# Side-chain swaps in a nanobody against a YlxP-like protein

The target is a bacterial YlxP-like protein.

Target sequence: MKNNTCIIGSLVFEIEIPDAFSLKEKRRVLNSLKTKIKNKFNVSISEIGEKDIWNRSVLAVVTVSDSRNFVDEILQKVVNFFENFAYINILSIREEIL

Starting nanobody, numbered sequentially along the chain: QVQLVESGGGSVQAGGSLRLSCAASGSISSIKAMGWFRQAPGKEREGVAALTSSGVTTYYADSVKGRFTVSLDNAKNTVYLQMNSLKPEDTALYYCAANRRFIWLPPRPEDIDYWGQGTQVTVSA

This is the structural model for those sequences.
Amino acid sequence: MKNNTCIIGSLVFEIEIPDAFSLKEKRRVLNSLKTKIKNKFNVSISEIGEKDIWNRSVLAVVTVSDSRNFVDEILQKVVNFFENFAYINILSIREEIL
Amino acid sequence: QVQLVESGGGSVQAGGSLRLSCAASGSISSIKAMGWFRQAPGKEREGVAALTSSGVTTYYADSVKGRFTVSLDNAKNTVYLQMNSLKPEDTALYYCAANRRFIWLPPRPEDIDYWGQGTQVTVSA
């Protein structure tokens, strides 16, 4: 039996939320971002770091497909979305495709 | 294949300015990020500045923040490095780099898909 094709793509964003001055304000911004991402793209998204810092966050986004091109396209669209989301500044991006 | 050709290097006195250019050709539609590395004699190649192909997200090494500006001209497929307030410590061989993935903090040389030939920058005291 042949191997099934499983392409896993990930992005890790380090972001700044310059107008957040409490964890409550940070969560409001992150929840908005996460909800919009999940509504537009077939991805999983989670905060994986800097949870205790109200103006910073590390977010991971993951997708899976049998098509390398489809994974590449989704990751690009997610990066574009983050780049145009008004309440954050991107400090770093790291992409992996497995 | 992607080809990267640097230009604009040279010698300048401390406090001066130089502008490096890197023209990209070939299969450039797949490039997600471009940037600059440098290597001084006896040191490892280090990331200097980079940007996403959209031009929105930029990276600068701490040693060059406020003095260097990276920019992109999509019509010419050319990335620039404007270097102001140059110091002798900026003396190095400067390499253009391009990548098919988003990698920013700080990009390690082993993560880079395409390199230019390098252009020498020499800053005298």

All structures and binding outcomes here come from computation rather than measurement.

## Round 1: F102Y

The nanobody's F102, in CDR3, packs against target Q76, V79, I93 and E95. What does adding a hydroxyl do?

Prediction: The effect is neutral, so the starting design stays. Tyrosine still meets target V79, I93 and E95 but loses Q76, and its hydroxyl finds no steady partner.

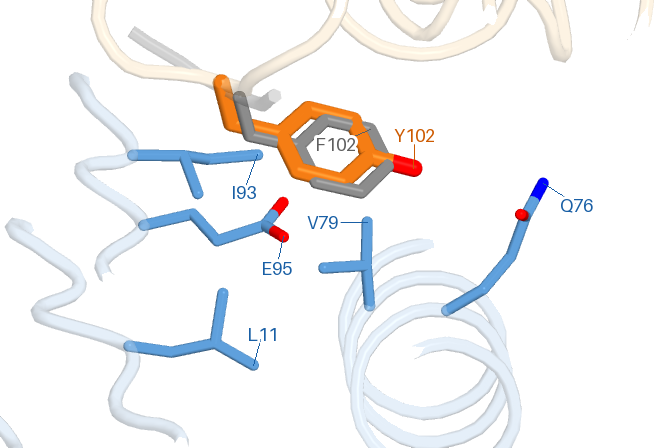
F102Y beside target Q76, V79, I93 and E95, with the old side chain gray, the new one orange and target residues blue. Only one of the repeated predictions is pictured each time, with dashes for its possible hydrogen bonds; the text goes by what most predictions agree on, which may be fewer bonds.

## Round 2: W104G

W104, in CDR3, only grazes target I93. What happens without its side chain?

Prediction: The effect is positive, and W104G is carried forward. G104 forms a backbone-to-backbone hydrogen bond with target I93, while the nanobody's R101 gains salt bridges to target D72 and E95. Removing bulk probably lets the loop settle against the target's strand.

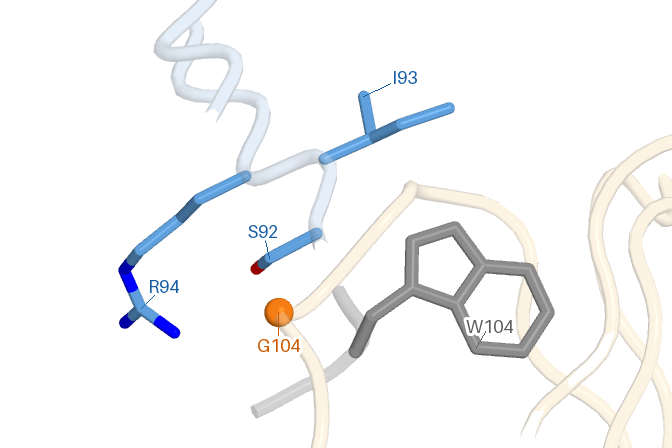
W104G with target S92, I93 and R94.

## Round 3: K32I

K32, in CDR1, forms a salt bridge with target E95. Can isoleucine stand in?

Prediction: The swap has a large negative effect and is dropped. No reliable pose emerges. A branched hydrocarbon probably lacks the reach and polar tip this spot favors.

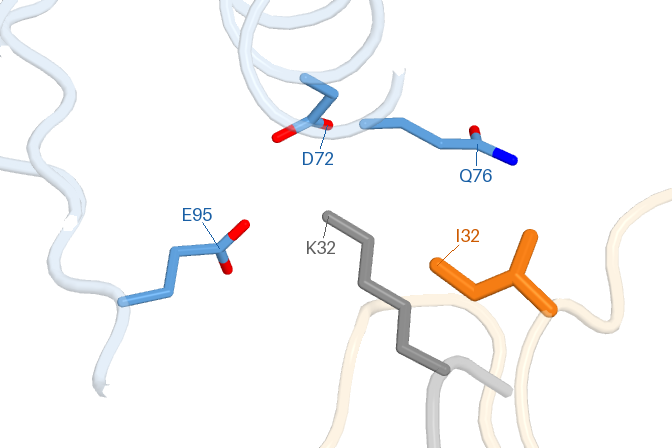
K32I with target D72, Q76 and E95.

## Round 4: F102S

F102 rests against target V79, I93 and E95, and bonds to E95 through its backbone. How does serine fare?

Prediction: Strongly negative, with no dependable pose, so F102 stays. Serine is probably too small to cover the hydrophobic patch at target V79 and I93.

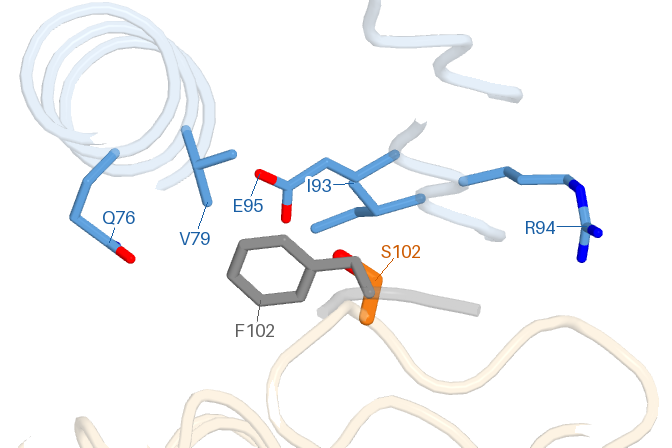
F102S with target V79, I93 and E95.

## Round 5: R101V, F102L, R108V

In CDR3, R101 pairs with target D72 and E95, F102 covers target V79 and I93, and R108 has no steady partner. What if all three become aliphatic?

Prediction: The combined effect is strongly negative, and the set is discarded. The binder cannot be placed confidently. Losing the charge pairs or the ring could matter, but this round cannot separate them.

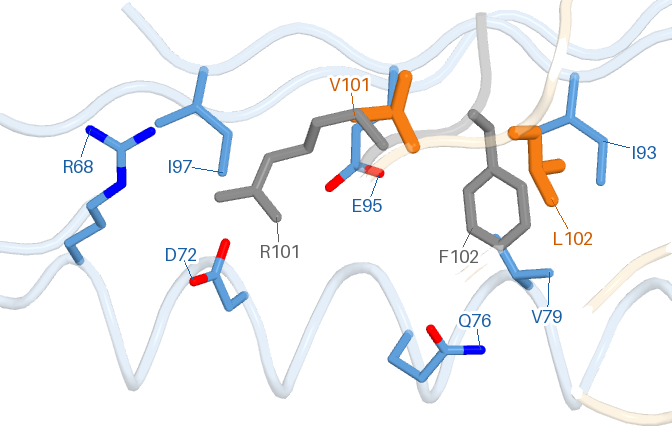
F102L and R101V with target D72, V79, I93 and E95.

## Round 6: L105R

L105, in CDR3, lies against target S92 and hydrogen-bonds to it through the backbone. Does arginine suit this place?

Prediction: The effect is large and negative, so leucine remains. No trustworthy pose is found. A charged group may fit poorly where a nonpolar side chain lay along the strand.

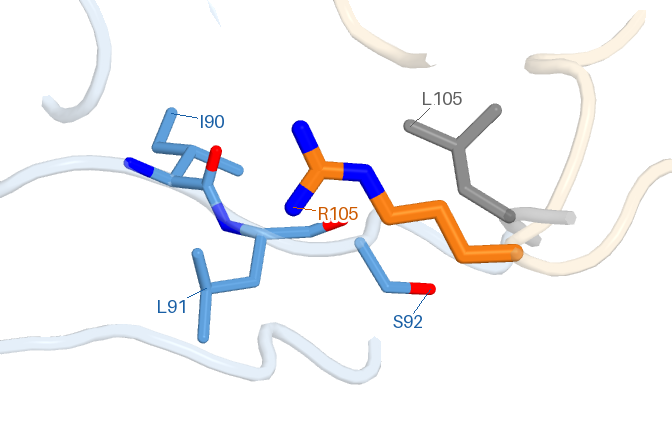
L105R with target I90, L91 and S92.

## Round 7: R101Y

Besides its salt bridges to target D72 and E95, R101 touches target I97 and sits near the like-charged target R68. What does tyrosine do here?

Prediction: Its effect is strongly negative, and R101 stays. The pose becomes uncertain, suggesting that a positive charge near the acidic residues outweighs any repulsion from target R68.

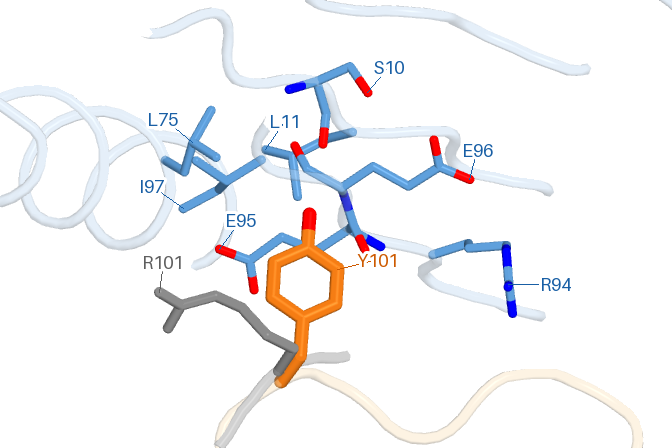
R101Y with target R94, E95, E96 and I97.

## Round 8: S54F

S54, in CDR2, hydrogen-bonds to target E83. What follows from putting a ring there?

Prediction: A large negative effect follows, and the swap is set aside. F54 makes no lasting contact and the binder shifts. Its S53 picks up target E83, but K32 loses target E95 and T57 loses target I90. The carboxylate probably favors a small hydrogen-bond donor.

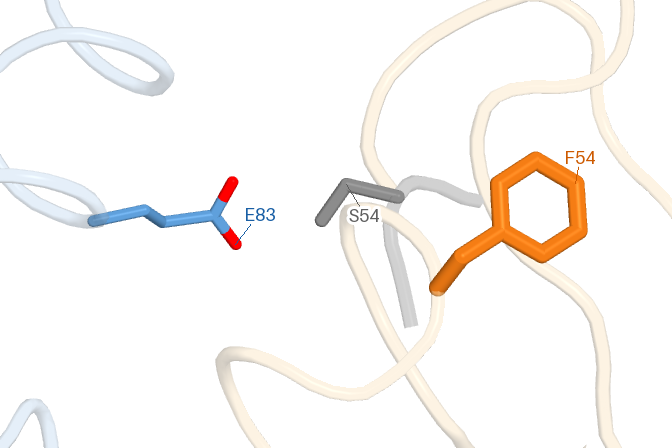
S54F with target E83.

## Round 9: F102Y

With glycine now at 104, F102 contacts target V79, I93 and E95. How does tyrosine compare in this setting?

Prediction: The effect is positive, and Y102 joins G104 in the best design so far. It keeps those contacts, hydrogen-bonds to target Q76 and packs against target Q76 and R94, although R101 loses its salt bridge to target E95. The swap was neutral in round 1, so G104 may position the ring differently.

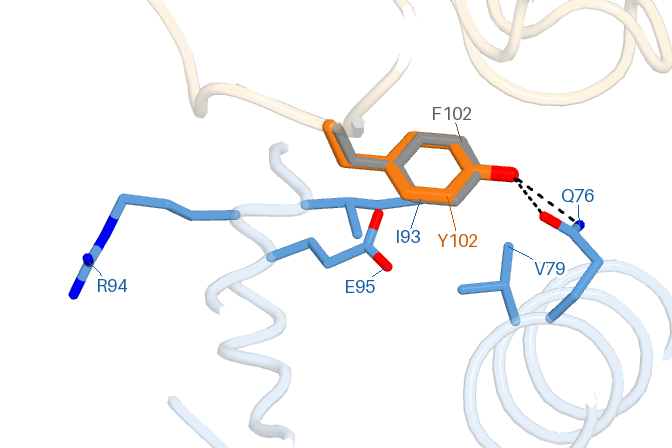
F102Y with target Q76, V79, I93, R94 and E95.

## Round 10: Y102L

Y102 spans target Q76, V79, I93, R94 and E95. Is leucine enough?

Prediction: The effect is negative, so tyrosine is kept. Leucine holds target V79 and I93 and the backbone bonds to E95, but gives up the other contacts. Hydrophobicity alone seems unable to replace a broad ring.

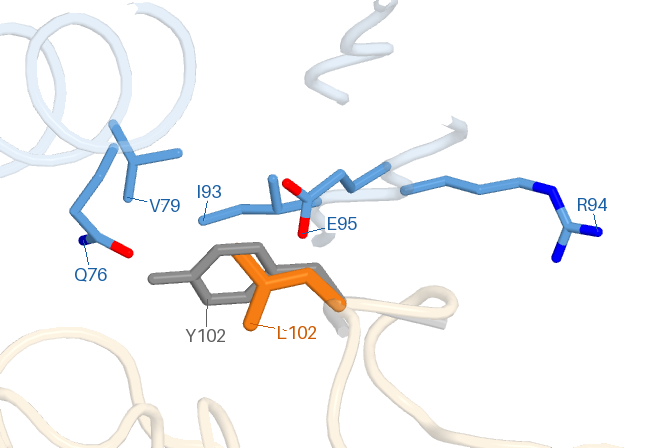
Y102L with target Q76, V79, I93, R94 and E95.

## Round 11: T52V, Y102R, I103R

T52, in CDR2, hydrogen-bonds to target E83. Y102 covers target V79 and I93, while its neighbor I103 brushes target I93 and R94. What do a valine and two arginines bring?

Prediction: Together their effect is strongly negative, and none is kept. No credible pose remains. A lost hydroxyl and new charges beside a hydrophobic patch are both plausible causes.

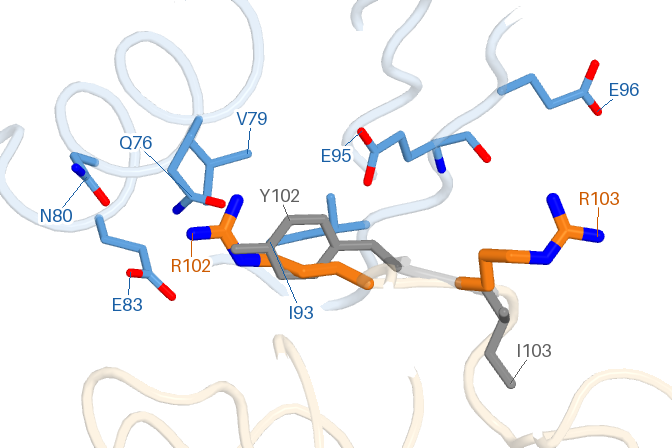
Y102R and I103R with target V79, E83, I93 and E95.

## Round 12: Y102F, I103L, L105N

Y102 bonds to target Q76, I103 lightly touches target I93 and R94, and L105 lies against target S92. How do these three CDR3 swaps fare?

Prediction: The effect is large and negative, and the set is dropped. There is no reliable pose. Phenylalanine was tolerated at 102 earlier, so suspicion falls more on the other two, perhaps the polar N105.

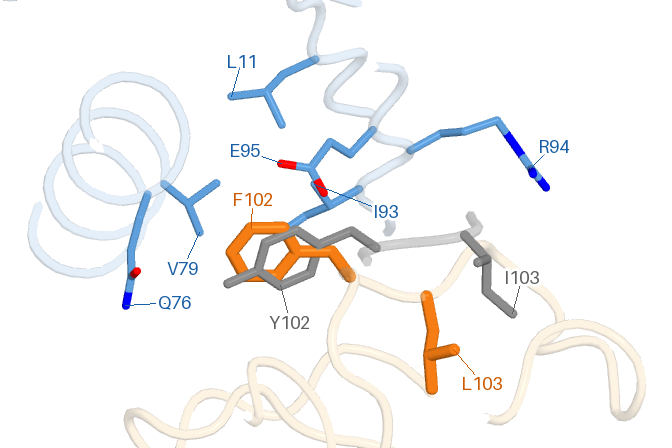
Y102F and I103L with target Q76, V79, I93 and R94.

## Round 13: Y102H

Y102 reaches target Q76 and V79 as well as the strand from I93 to E95. Can histidine do the same job?

Prediction: The swap has a negative effect, and Y102 stays. Histidine keeps the strand contacts but loses target Q76 and V79, even as R101 regains its salt bridge to target E95. The smaller, more polar ring apparently falls short of the helix.

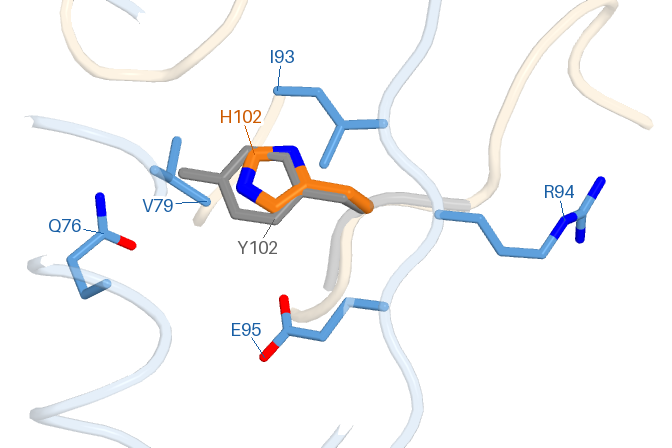
Y102H with target Q76, V79, I93, R94 and E95.

## Round 14: S54D, R101F, Y102F

S54 bonds to target E83, R101 leans on target E95, and Y102 bonds to target Q76. What comes of an aspartate and two phenylalanines?

Prediction: The net effect is strongly negative, so all are discarded. The binder has no confident placement. D54 could repel target E83, and F101 removes a positive charge, but neither is tested alone.

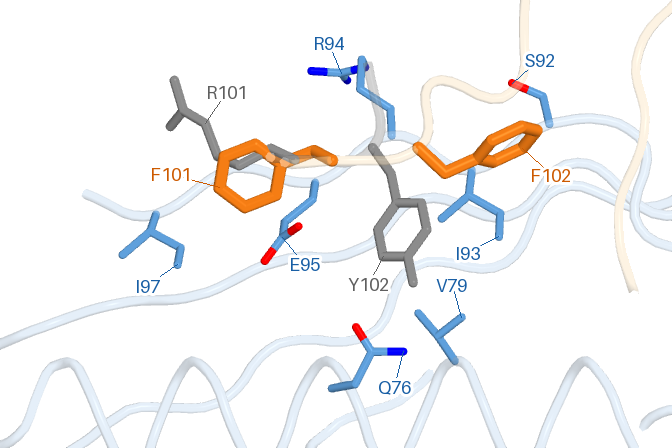
Y102F and R101F with target Q76, V79, E95 and I97.

## Round 15: T52S, S54Y, Y102F

T52 and S54 both hydrogen-bond to target E83, and Y102 to target Q76. What happens when all three change?

Prediction: A large negative effect results, and the swaps are dropped. The pose is unresolved. A ring at 54 may be responsible, as in round 8, though the others could contribute.

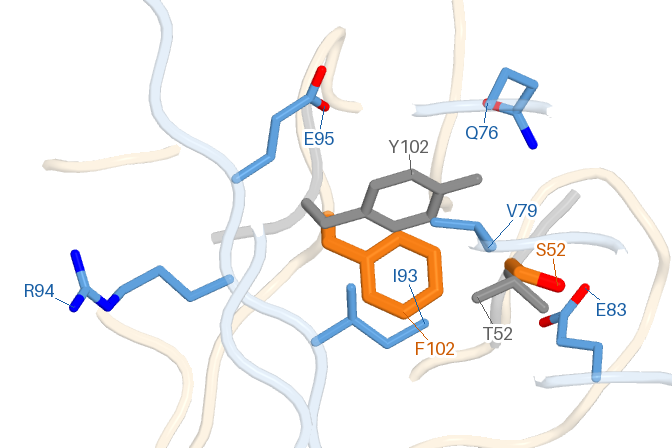
Y102F and T52S with target Q76, V79, E83 and I93.

## Round 16: K32R, N99S, L105F

K32 pairs with target E95, N99 in CDR3 has no steady partner, and L105 rests on target S92. What do arginine, serine and phenylalanine do together?

Prediction: Their effect is positive, and all three enter the best design so far. R32 trades the salt bridge for a hydrogen bond to target Q76, while Y102 loses its own bond there and its packing on target R94. F105 keeps leucine's contacts, and S99 has no steady ones. The contacts do not explain the gain, and no single swap can be credited.

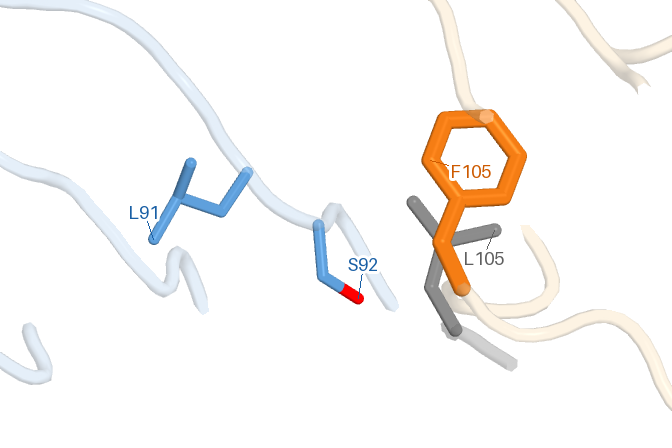
L105F with target L91 and S92.

## Round 17: G104W, F105L, R108E

G104 and F105 make backbone bonds to target I93 and S92, respectively, while R108 has no lasting contact. What if two original residues return alongside a glutamate?

Prediction: The effect is strongly negative, and the set is left behind. W104 packs against target I93 and L105 against target L91 and S92, but both backbone bonds vanish. E108 finds no partner. Tryptophan may hold the loop off the strand, consistent with round 2.

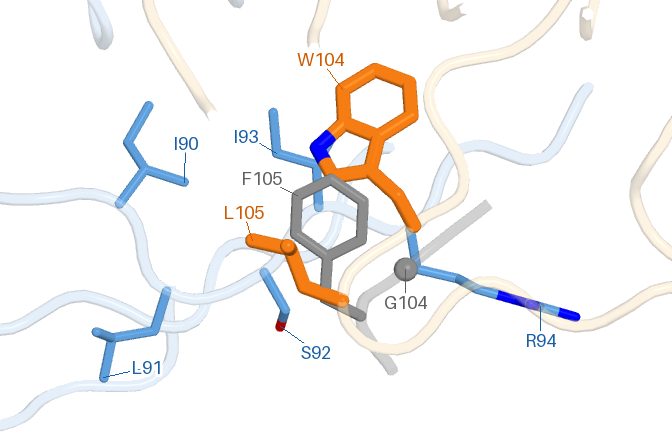
G104W and F105L with target L91, S92 and I93.

## Round 18: G104A

G104 bonds backbone to backbone with target I93. What does a methyl group change?

Prediction: The effect is neutral, so glycine stays. Alanine preserves the bond and adds contact with target R94, suggesting that smallness matters more than glycine's flexibility.

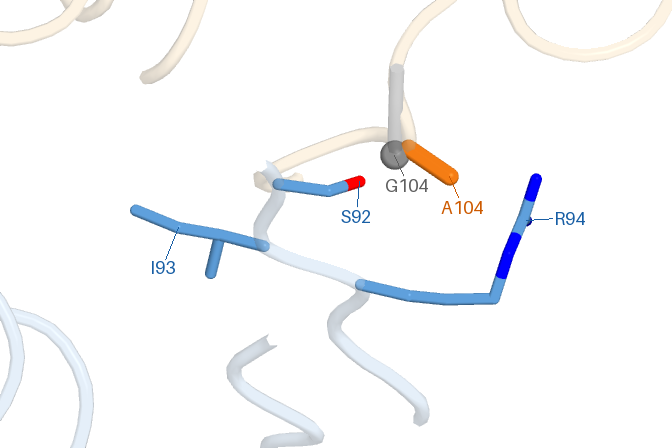
G104A with target S92, I93 and R94.

## Round 19: R32G, V56R, R108D

R32 bonds to target Q76, V56 in CDR2 packs against target E83, and R108 has no steady partner. How do glycine, arginine and aspartate compare?

Prediction: The overall effect is large and negative, and none is kept. No dependable pose appears. Losing the long basic residue at 32 echoes round 3, but the other swaps may share responsibility.

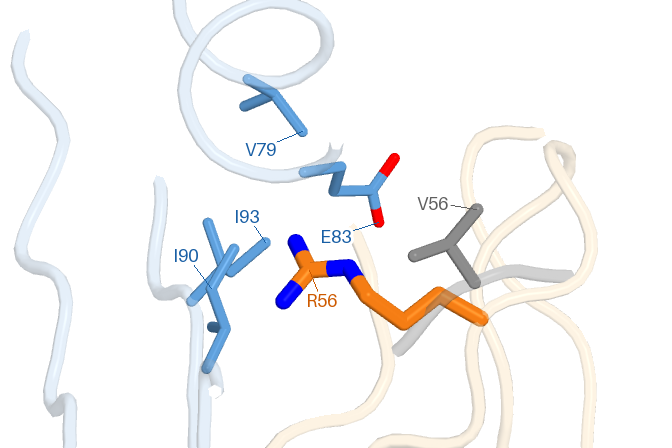
V56R with target V79, E83, I90 and I93.

## The resulting design

The overall best comes from round 16 and carries K32R, N99S, F102Y, W104G and L105F. Its predicted improvement over the start is large, and its interface is modelled with confidence.

Final sequence: QVQLVESGGGSVQAGGSLRLSCAASGSISSIRAMGWFRQAPGKEREGVAALTSSGVTTYYADSVKGRFTVSLDNAKNTVYLQMNSLKPEDTALYYCAASRRYIGFPPRPEDIDYWGQGTQVTVSA

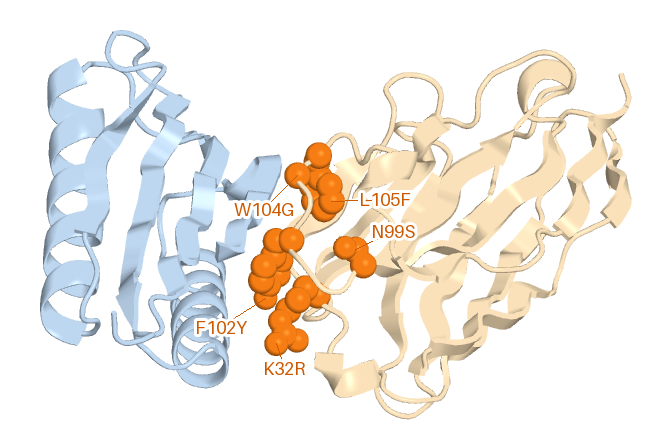
The final complex, with the target pale blue, the binder pale orange and side chains that differ from the start as orange spheres.

## What this target wants from a binder

The predictions favor a CDR3 whose backbone, from 102 to 105, hydrogen-bonds along the target strand from S92 to E95. Binder position 102 does best with a large aromatic ring over target V79 and I93, preferably tyrosine once 104 is glycine. Position 104 favors glycine or alanine, and 105 accommodates phenylalanine or leucine.

Around this core, the models favor arginine at binder position 101 near target E95, and lysine or arginine at 32, reaching target E95 or Q76. The binder's T52, S54 and T57 supply small hydroxyl side chains to target E83. Its D111 pairs with target R94, though neither T57 nor D111 was varied.

The predictions argue against bulk at binder positions 54 and 104, smaller side chains at 102, arginine at 105, and removing the positive charge at 32 or 101.